Interviewer: The target is the minor capsid protein from Lactobacillaceae.

Target sequence: MDLDVQLCNFIRGLGGDAANCGLGFVPANGQLSLQMDPGSKATQTYFNGNQDMAMNFELSLNSDSYKTARDTLNPIADALTNLEELNSADGSFDFDHIEIAGMPFNQLIDNIGNVYWITNFIAYVTKNN

Starting binder: NNNLEKESKELLEEATSKMLKLAKAAKDMEPEGISEALKIGKAIAKAYLMHPGLSPENADIISEKLRDFKEFMLKVKAEKLAAQ

The predicted pose of the binder on its target:
């Protein structure tokens, strides 16, 4: 399922600070990284075998600046919540909508002192089986 | 089994008719109204897809009809926004 690739391409297409978005975690200053979290689950299975899925994602920004995090992550979160369609390249999913969980970001500091700003969101899709 | 096939076909026809009614009304909607109709059409399709009388084959057809409905509605919305 190419959902993560299509989401990353959408975010990069927003331009500006979003344009460097990469798929997978990269611990580099100024890097924006999109990751699919474990624990995605089926919320409904249909009689044709298709499944509604709640797919958990994490968007992280490596920066020691709260202002940079706010000015980068908030516009991306707004664009994600307004996204009405996202096309799969291989027909493996149909897109429904995105929800941002709670406040759009929190701070994380790793074991060597790098600062990350994290936005968690859920992509609701139908997996075509 | 003749009754099961008839029920499934009626469910497909009802789902299709409801989505088509929304699509026919789209030209008279504002862009925000089209977005609301999209949500309604998705909810309609999901309700029919959950129905135990629906055959797997007709569930696939409803899913295809929903894709066509979304594509059409978003095309109409884009055209109206471009005309502003």
């Amino acid at each position: 399922m190419d959902l993560d690739v299509q989401l990353c391409n959408f975010i990069r297409g927003l331009g500006g600070d979003a344009a460097n978005c990469g798929l997978g975690f990269v611990p580099a200053n100024g890097q924006l990284s999109l990751q699919m979290d474990p624990g995605s689950k089926a919320t409904q299975t249909y009689f044709n075998g298709n499944q509604d899925m709640a797919m958990n994602f994490e968007l992280s920004l490596n920066s020691d600046s709260y202002k940079t995090a706010r000015d980068t992550l908030n516009p991306i979160a707004d664009a994600l919540t307004n996204l009405e369609e996202l096309n799969s390249a291989d027909g493996s999913f149909d897109f429904d909508h995105i929800e941002i969980a709670g406040m759009p970001f929190n701070q994380l500091i790793d074991n060597i002192g790098n600062v990350y700003w994290i936005t968690n969101f859920i992509a609701y899709v139908t997996k075509n089986n | 089994n003749n009754n099961l096939e008839k029920e499934s076909k009626e469910l497909l026809e009802e789902a299709t008719s409801k989505m088509l009614k929304l699509a026919k009304a789209a030209k008279d909607m504002e862009p925000e109204g089209i977005s609301e109709a999209l949500k309604i059409g998705k909810a309609i399709a999901k309700a029919y897809l959950m129905h135990p009388g629906l055959s797997p084959e007709n569930a696939d057809i409803i899913s295809e009809k929903l894709r066509d409905f979304k594509e059409f509605m978003l095309k109409v919305k884009a055209e109206k926004l471009a005309a502003q």

Designer: All structures and binding changes here are computed predictions, with no measurement to confirm them.

Interviewer: How does the starting binder respond to P52V, P56Y and A59Y?

Designer: With a large predicted loss. The binder's loop residue P52 and third-helix residues P56 and A59 originally rest against the target's F47 and N48 loop, and the variant cannot be placed reliably. Two tyrosines may crowd that loop, though the substitutions aren't separated. The starting design remains the incumbent.

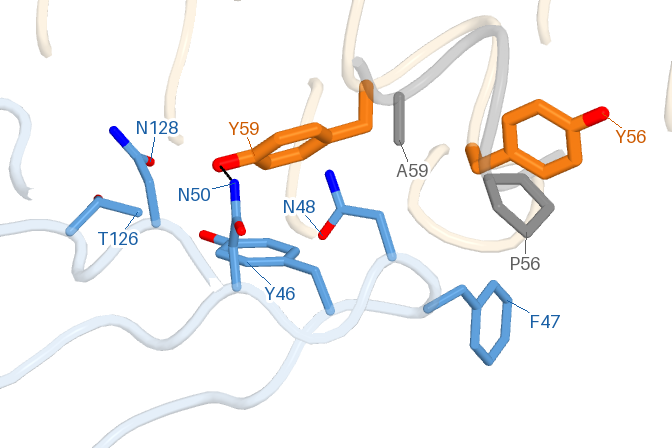
A59Y and P56Y near target Y46, F47 and N48, with old side chains gray, new ones orange and target residues blue. Dashes in these pictures mark polar contacts in a single prediction; the text counts only contacts that most of the models share.

Interviewer: What about K21E in the first helix with M50I in the second?

Designer: Computed binding goes up, and both carry forward. Binder position 21 makes no lasting target contact either way, while isoleucine at 50 meets target Q44 and Y46, as methionine does. A less flexible side chain might suit that surface, but the contacts don't explain the gain.

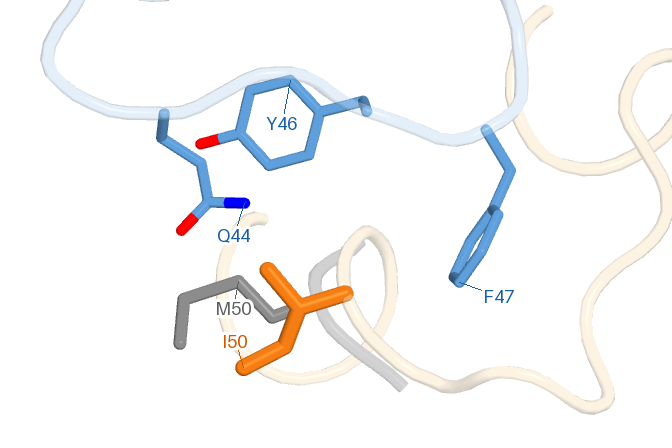
M50I beside target Q44, Y46 and F47.

Interviewer: And K46P with A59R?

Designer: The calculation strongly disfavors them, and no dependable complex emerges. In the incumbent, K46 forms a salt bridge with target D52, and A59 lies against target N48. Proline removes the charge and probably distorts the second helix, while arginine may be too bulky at 59.

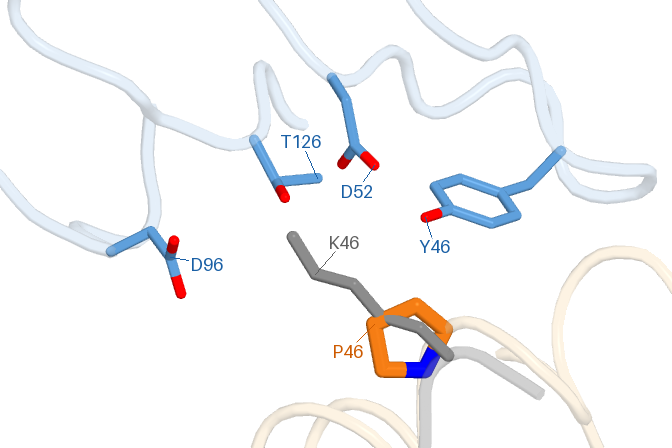
K46P overlaid on the earlier design's pose, near target Y46, D52 and D96.

Interviewer: What does A59S do alone?

Designer: It underperforms in silico, so alanine stays. Both residues sit against target N48, leaving no obvious explanation in the contacts. Serine's weaker preference for helices, or a partly buried hydroxyl, could be the cost.

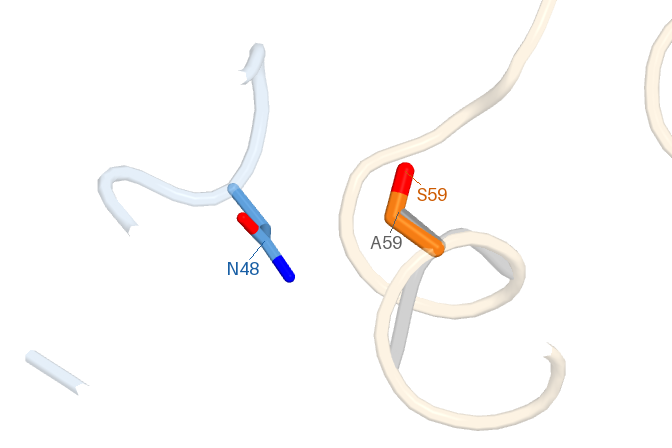
A59S beside target N48.

Interviewer: How do L49A and I50S fare in the second helix?

Designer: Computed binding drops sharply. Both positions still touch target Y46, and serine hydrogen-bonds to target Q44 in place of isoleucine's packing. Elsewhere, binder K42 gains a hydrogen bond to the target's E84 backbone, and binder R67 stops packing against target D94. I suspect two small side chains cover the tyrosine ring too poorly.

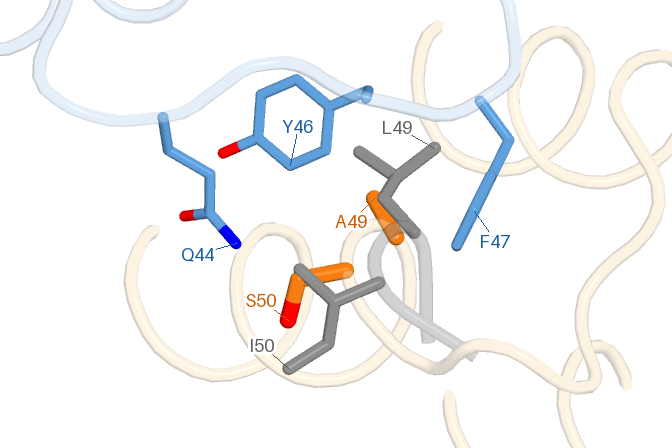
I50S and L49A near target Q44, Y46 and F47.

Interviewer: And K42T, on the same helix?

Designer: The prediction is essentially unchanged, and the incumbent stands. Lysine forms a salt bridge with target D96 and hydrogen-bonds to its backbone, whereas threonine hardly reaches it. Binder K70 also trades its salt bridge with target E85 for a hydrogen bond to the target's E84 backbone. K42's bonds look dispensable here.

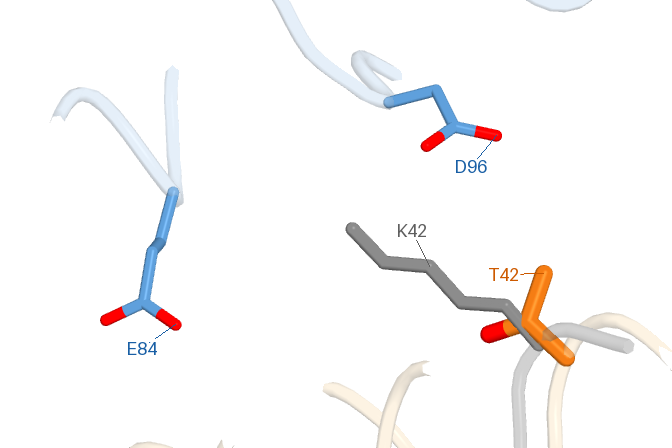
K42T with target E84 and D96.

Interviewer: What happens with L4S and R67K?

Designer: A large predicted loss. Binder R67 lies along target D94 and pairs with its charge, while lysine only grazes it, so positive charge alone may not suffice. Position 4 has no stable target contact before or after, but serine there could weaken the first helix and share the blame.

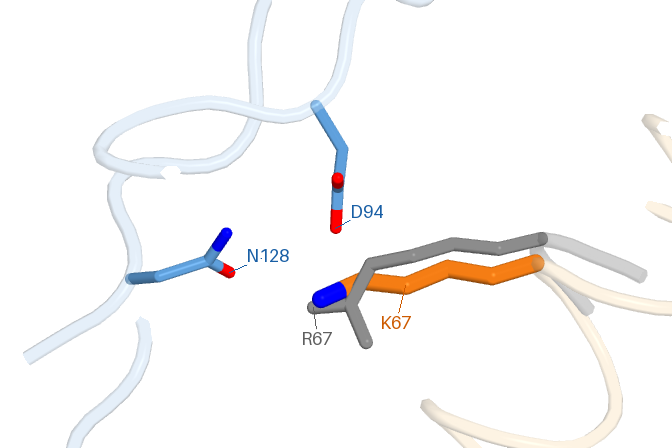
R67K near target D94 and N128.

Interviewer: How about I50V, H51Q and L74I together?

Designer: They come out about level, and none is kept. Valine retains the packing against target Q44 and Y46, glutamine skims target F47 as histidine does, and isoleucine still rests on target E84 and E85. Binder L38 also settles against E84. These substitutions seem to preserve the existing fit.

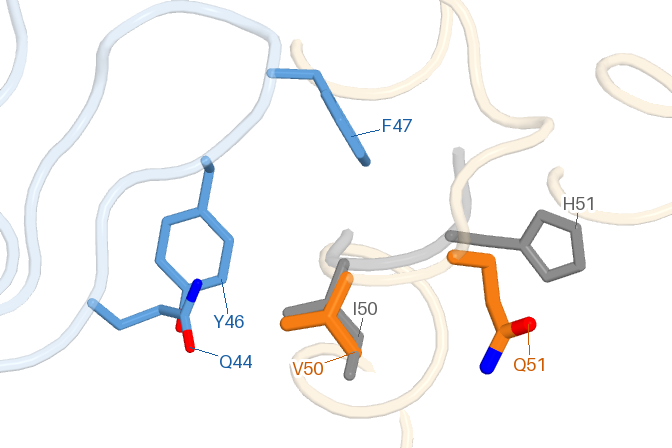
I50V and H51Q near target Q44, Y46 and F47.

Interviewer: What comes of K42R, K46L and L74Q?

Designer: That design underperforms badly in silico, with no trustworthy placement. The incumbent's K42 and K46 pair with target D96 and D52 respectively, and its L74 leans on target E84 and E85. Losing the positive charge facing D52 is a plausible cause, but any of the three could contribute.

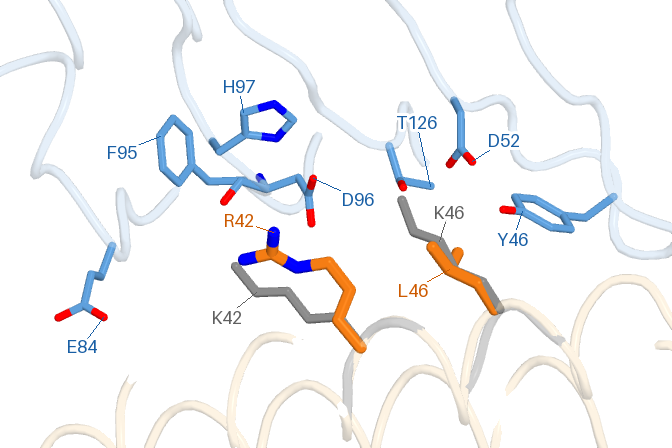
K42R and K46L overlaid on the earlier design's pose, near target D52, D96 and T126.

Interviewer: And H51A, in the loop after the second helix?

Designer: A predicted gain, making this the incumbent. Position 51 only brushes target F47 with either residue, but binder L54 now packs against F47, and binder D60 against target N48. Removing the histidine ring may let neighboring residues settle closer to the target.

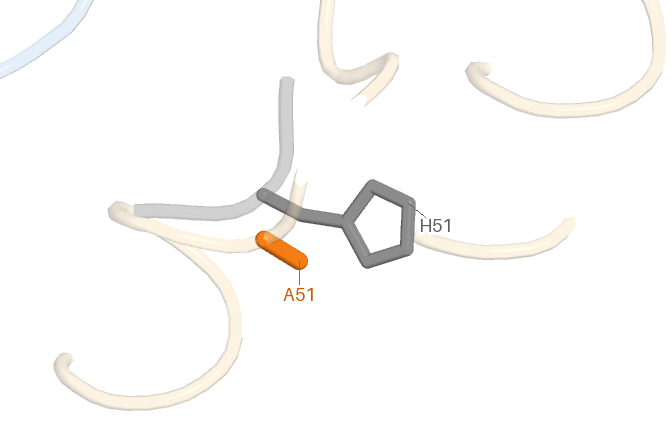
H51A, with no target residue near enough to be drawn.

Interviewer: What do L38E and K77A give?

Designer: Computed binding falls steeply, and the binder's position becomes uncertain. In the incumbent, L38 lightly touches target E84, and K77 forms a salt bridge with it. Together the substitutions remove a positive partner and put an acid nearby, which probably repels this acidic loop.

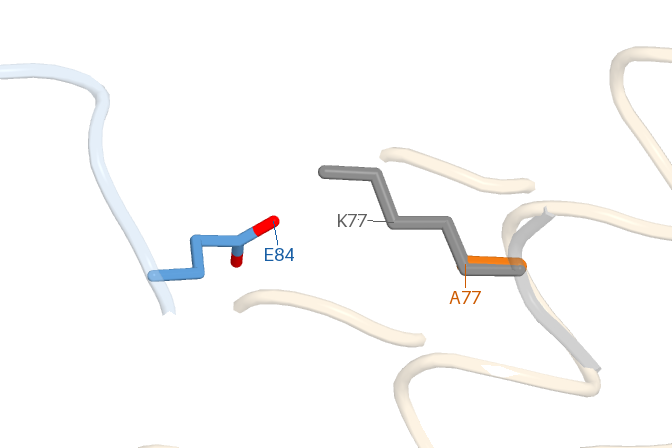
K77A overlaid on the earlier design's pose, beside target E84.

Interviewer: How about L38R, S63F and D68A?

Designer: The calculation favors this design, and all three join the incumbent. Arginine replaces leucine's glancing contact with a hydrogen bond to the target's E84 backbone and a salt bridge to its E85. On the third helix, S63 scarcely reaches target N48 and N50, whereas phenylalanine packs against both, plus target Y46 and T126, apparently filling spare room. Position 68 has no persistent target contact either way. This comparison alone can't divide the credit.

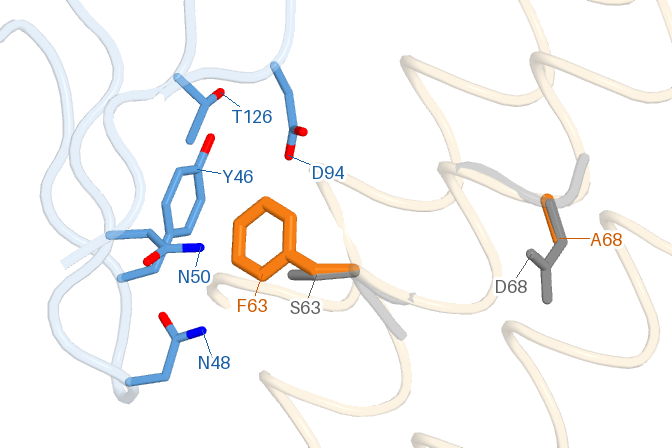
S63F and D68A, with target Y46, N48, N50 and T126.

Interviewer: And K42E with L49M?

Designer: A large predicted loss. Methionine keeps leucine's contact with target Y46, but glutamate replaces lysine's bonds to target D96 with a nearby like charge. Binder S35 and R38 lose hydrogen bonds to target E84, and R38 shifts its salt bridge from E85 to E84. New bonds from binder K46 to target D96 and binder K70 to the E84 backbone don't compensate. Since threonine is tolerated at 42, repulsion seems likelier than the missing lysine, though methionine may contribute.

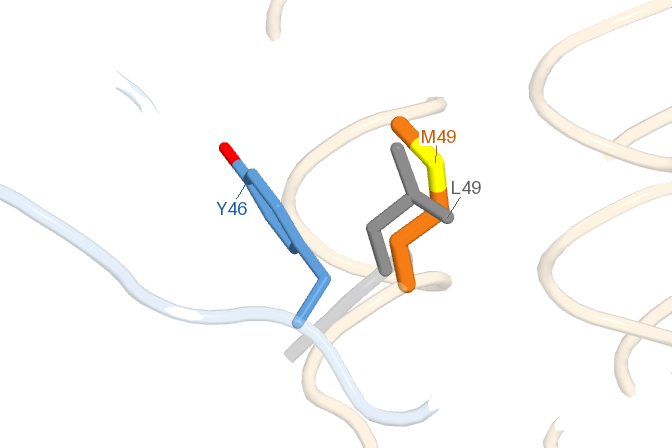
L49M beside target Y46.

Interviewer: What about K42R, K46D and P56W?

Designer: They are heavily disfavored by the calculation. The incumbent's K46 touches target Y46, pairs with D52 and hydrogen-bonds to T126; aspartate instead puts negative charge beside D52. The binder's new R42 bridges target D52 and D96 and bonds to T126, yet repulsion may outweigh that. Other changes cloud the cause: binder position 56 moves from target F47 to N48, R38 swaps its bonds for a salt bridge to target E84, and K70 bonds to that residue's backbone.

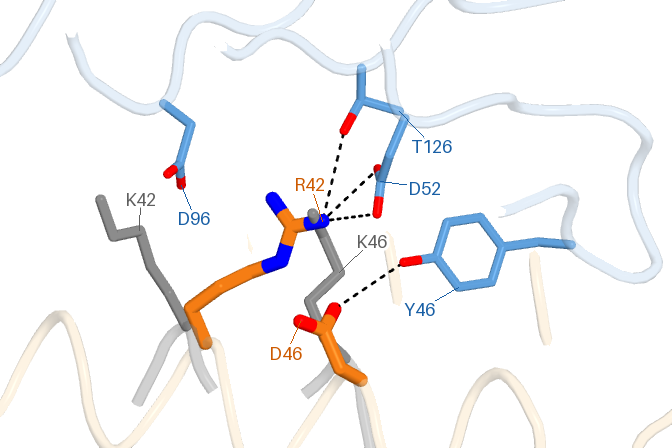
K42R and K46D near target Y46, D52, D96 and T126.

Interviewer: How do L54E and R67E compare with the incumbent?

Designer: They underperform by a wide margin in silico, yielding no reliable complex. Binder L54 normally covers target F47, while R67 packs and pairs with target D94 and hydrogen-bonds to target N128. Glutamate presumably suits neither an aromatic ring nor another acid.

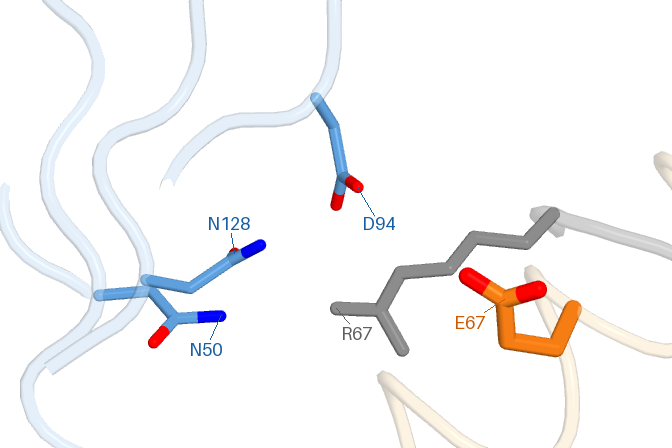
R67E overlaid on the earlier design's pose, near target N50, D94 and N128.

Interviewer: What does R38L, restoring the original leucine, do?

Designer: Computed binding holds about steady, so arginine stays. Leucine gives up the bonds to target E84 and E85 and only skims E84. That suggests the earlier gain owes more to F63, although S63F is never separated from D68A.

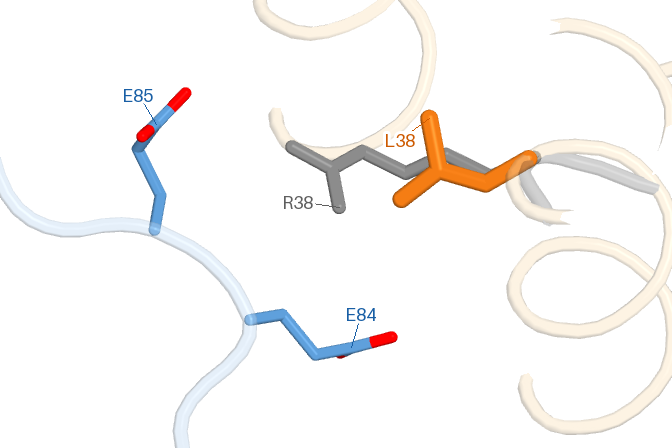
R38L beside target E84 and E85.

Interviewer: And A51D, P56A and A59V?

Designer: Computed binding goes far down, with no convincing bound arrangement. In the incumbent, A51 grazes target F47, P56 rests on it, and A59 meets target N48. Added charge, a lost proline or a branched side chain in a tight space could each upset that fit.

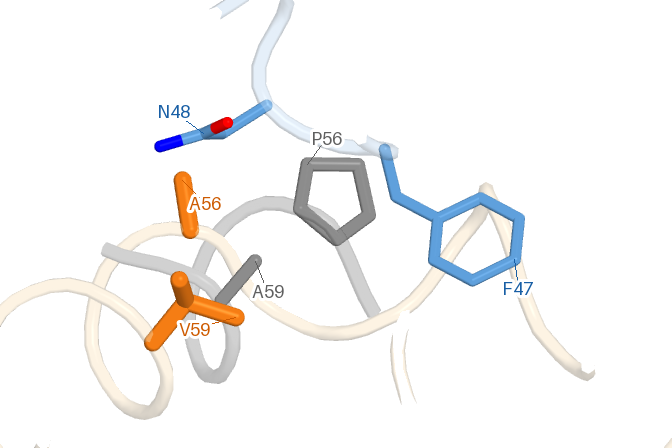
P56A and A59V overlaid on the earlier design's pose, near target F47 and N48.

Interviewer: What does I50A do?

Designer: It makes little predicted difference, and isoleucine is retained. Packing against target Q44 and Y46 dwindles to faint contact with those residues and F47. Bulk at 50 thus seems optional, hinting that the loss with L49A and I50S reflects the missing leucine or serine's polarity.

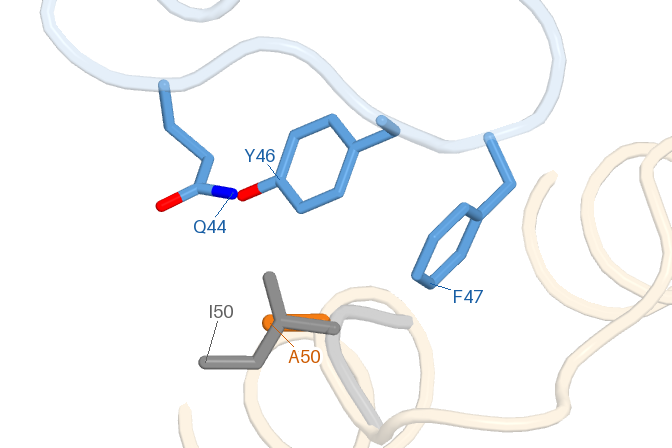
I50A near target Q44, Y46 and F47.

Interviewer: Which design is best overall?

Designer: The one carrying K21E, L38R, M50I, H51A, S63F and D68A. It shows a large predicted gain over the start, with a confidently modelled interface.

Final sequence: NNNLEKESKELLEEATSKMLELAKAAKDMEPEGISEARKIGKAIAKAYLIAPGLSPENADIIFEKLRAFKEFMLKVKAEKLAAQ

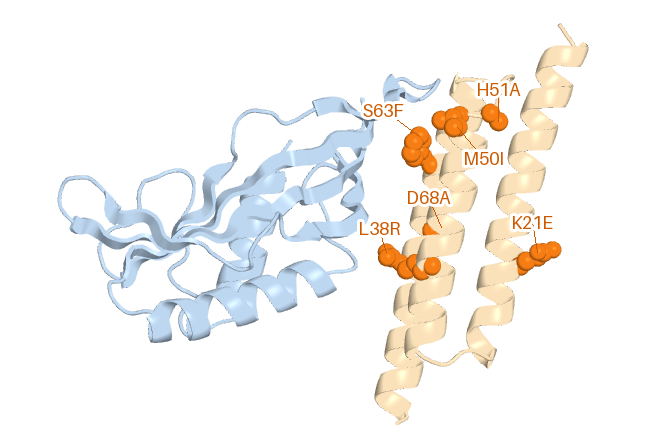
The final complex, with the target pale blue, the binder pale orange and side chains that differ from the start as orange spheres.

Interviewer: What does this target want from a binder?

Designer: The predictions favor positive side chains facing its acids: binder K46 at target D52, R67 at D94, and K70 and K77 at E85 and E84. The evidence comes from combined substitutions, or for K70 from contacts alone. Binder positions 38 and 42 tolerate the neutral residues tried despite losing salt bridges.

Around target Y46, F47 and N48, they favor nonpolar packing from binder L49, L54, P56 and F63, with small alanines at 51 and 59. Position 50 accepts nonpolar side chains of several sizes. They argue against designs with acids at 38, 42, 46, 54 or 67, proline within the second helix, shrinking 49 and 50 together, or enlarging A59.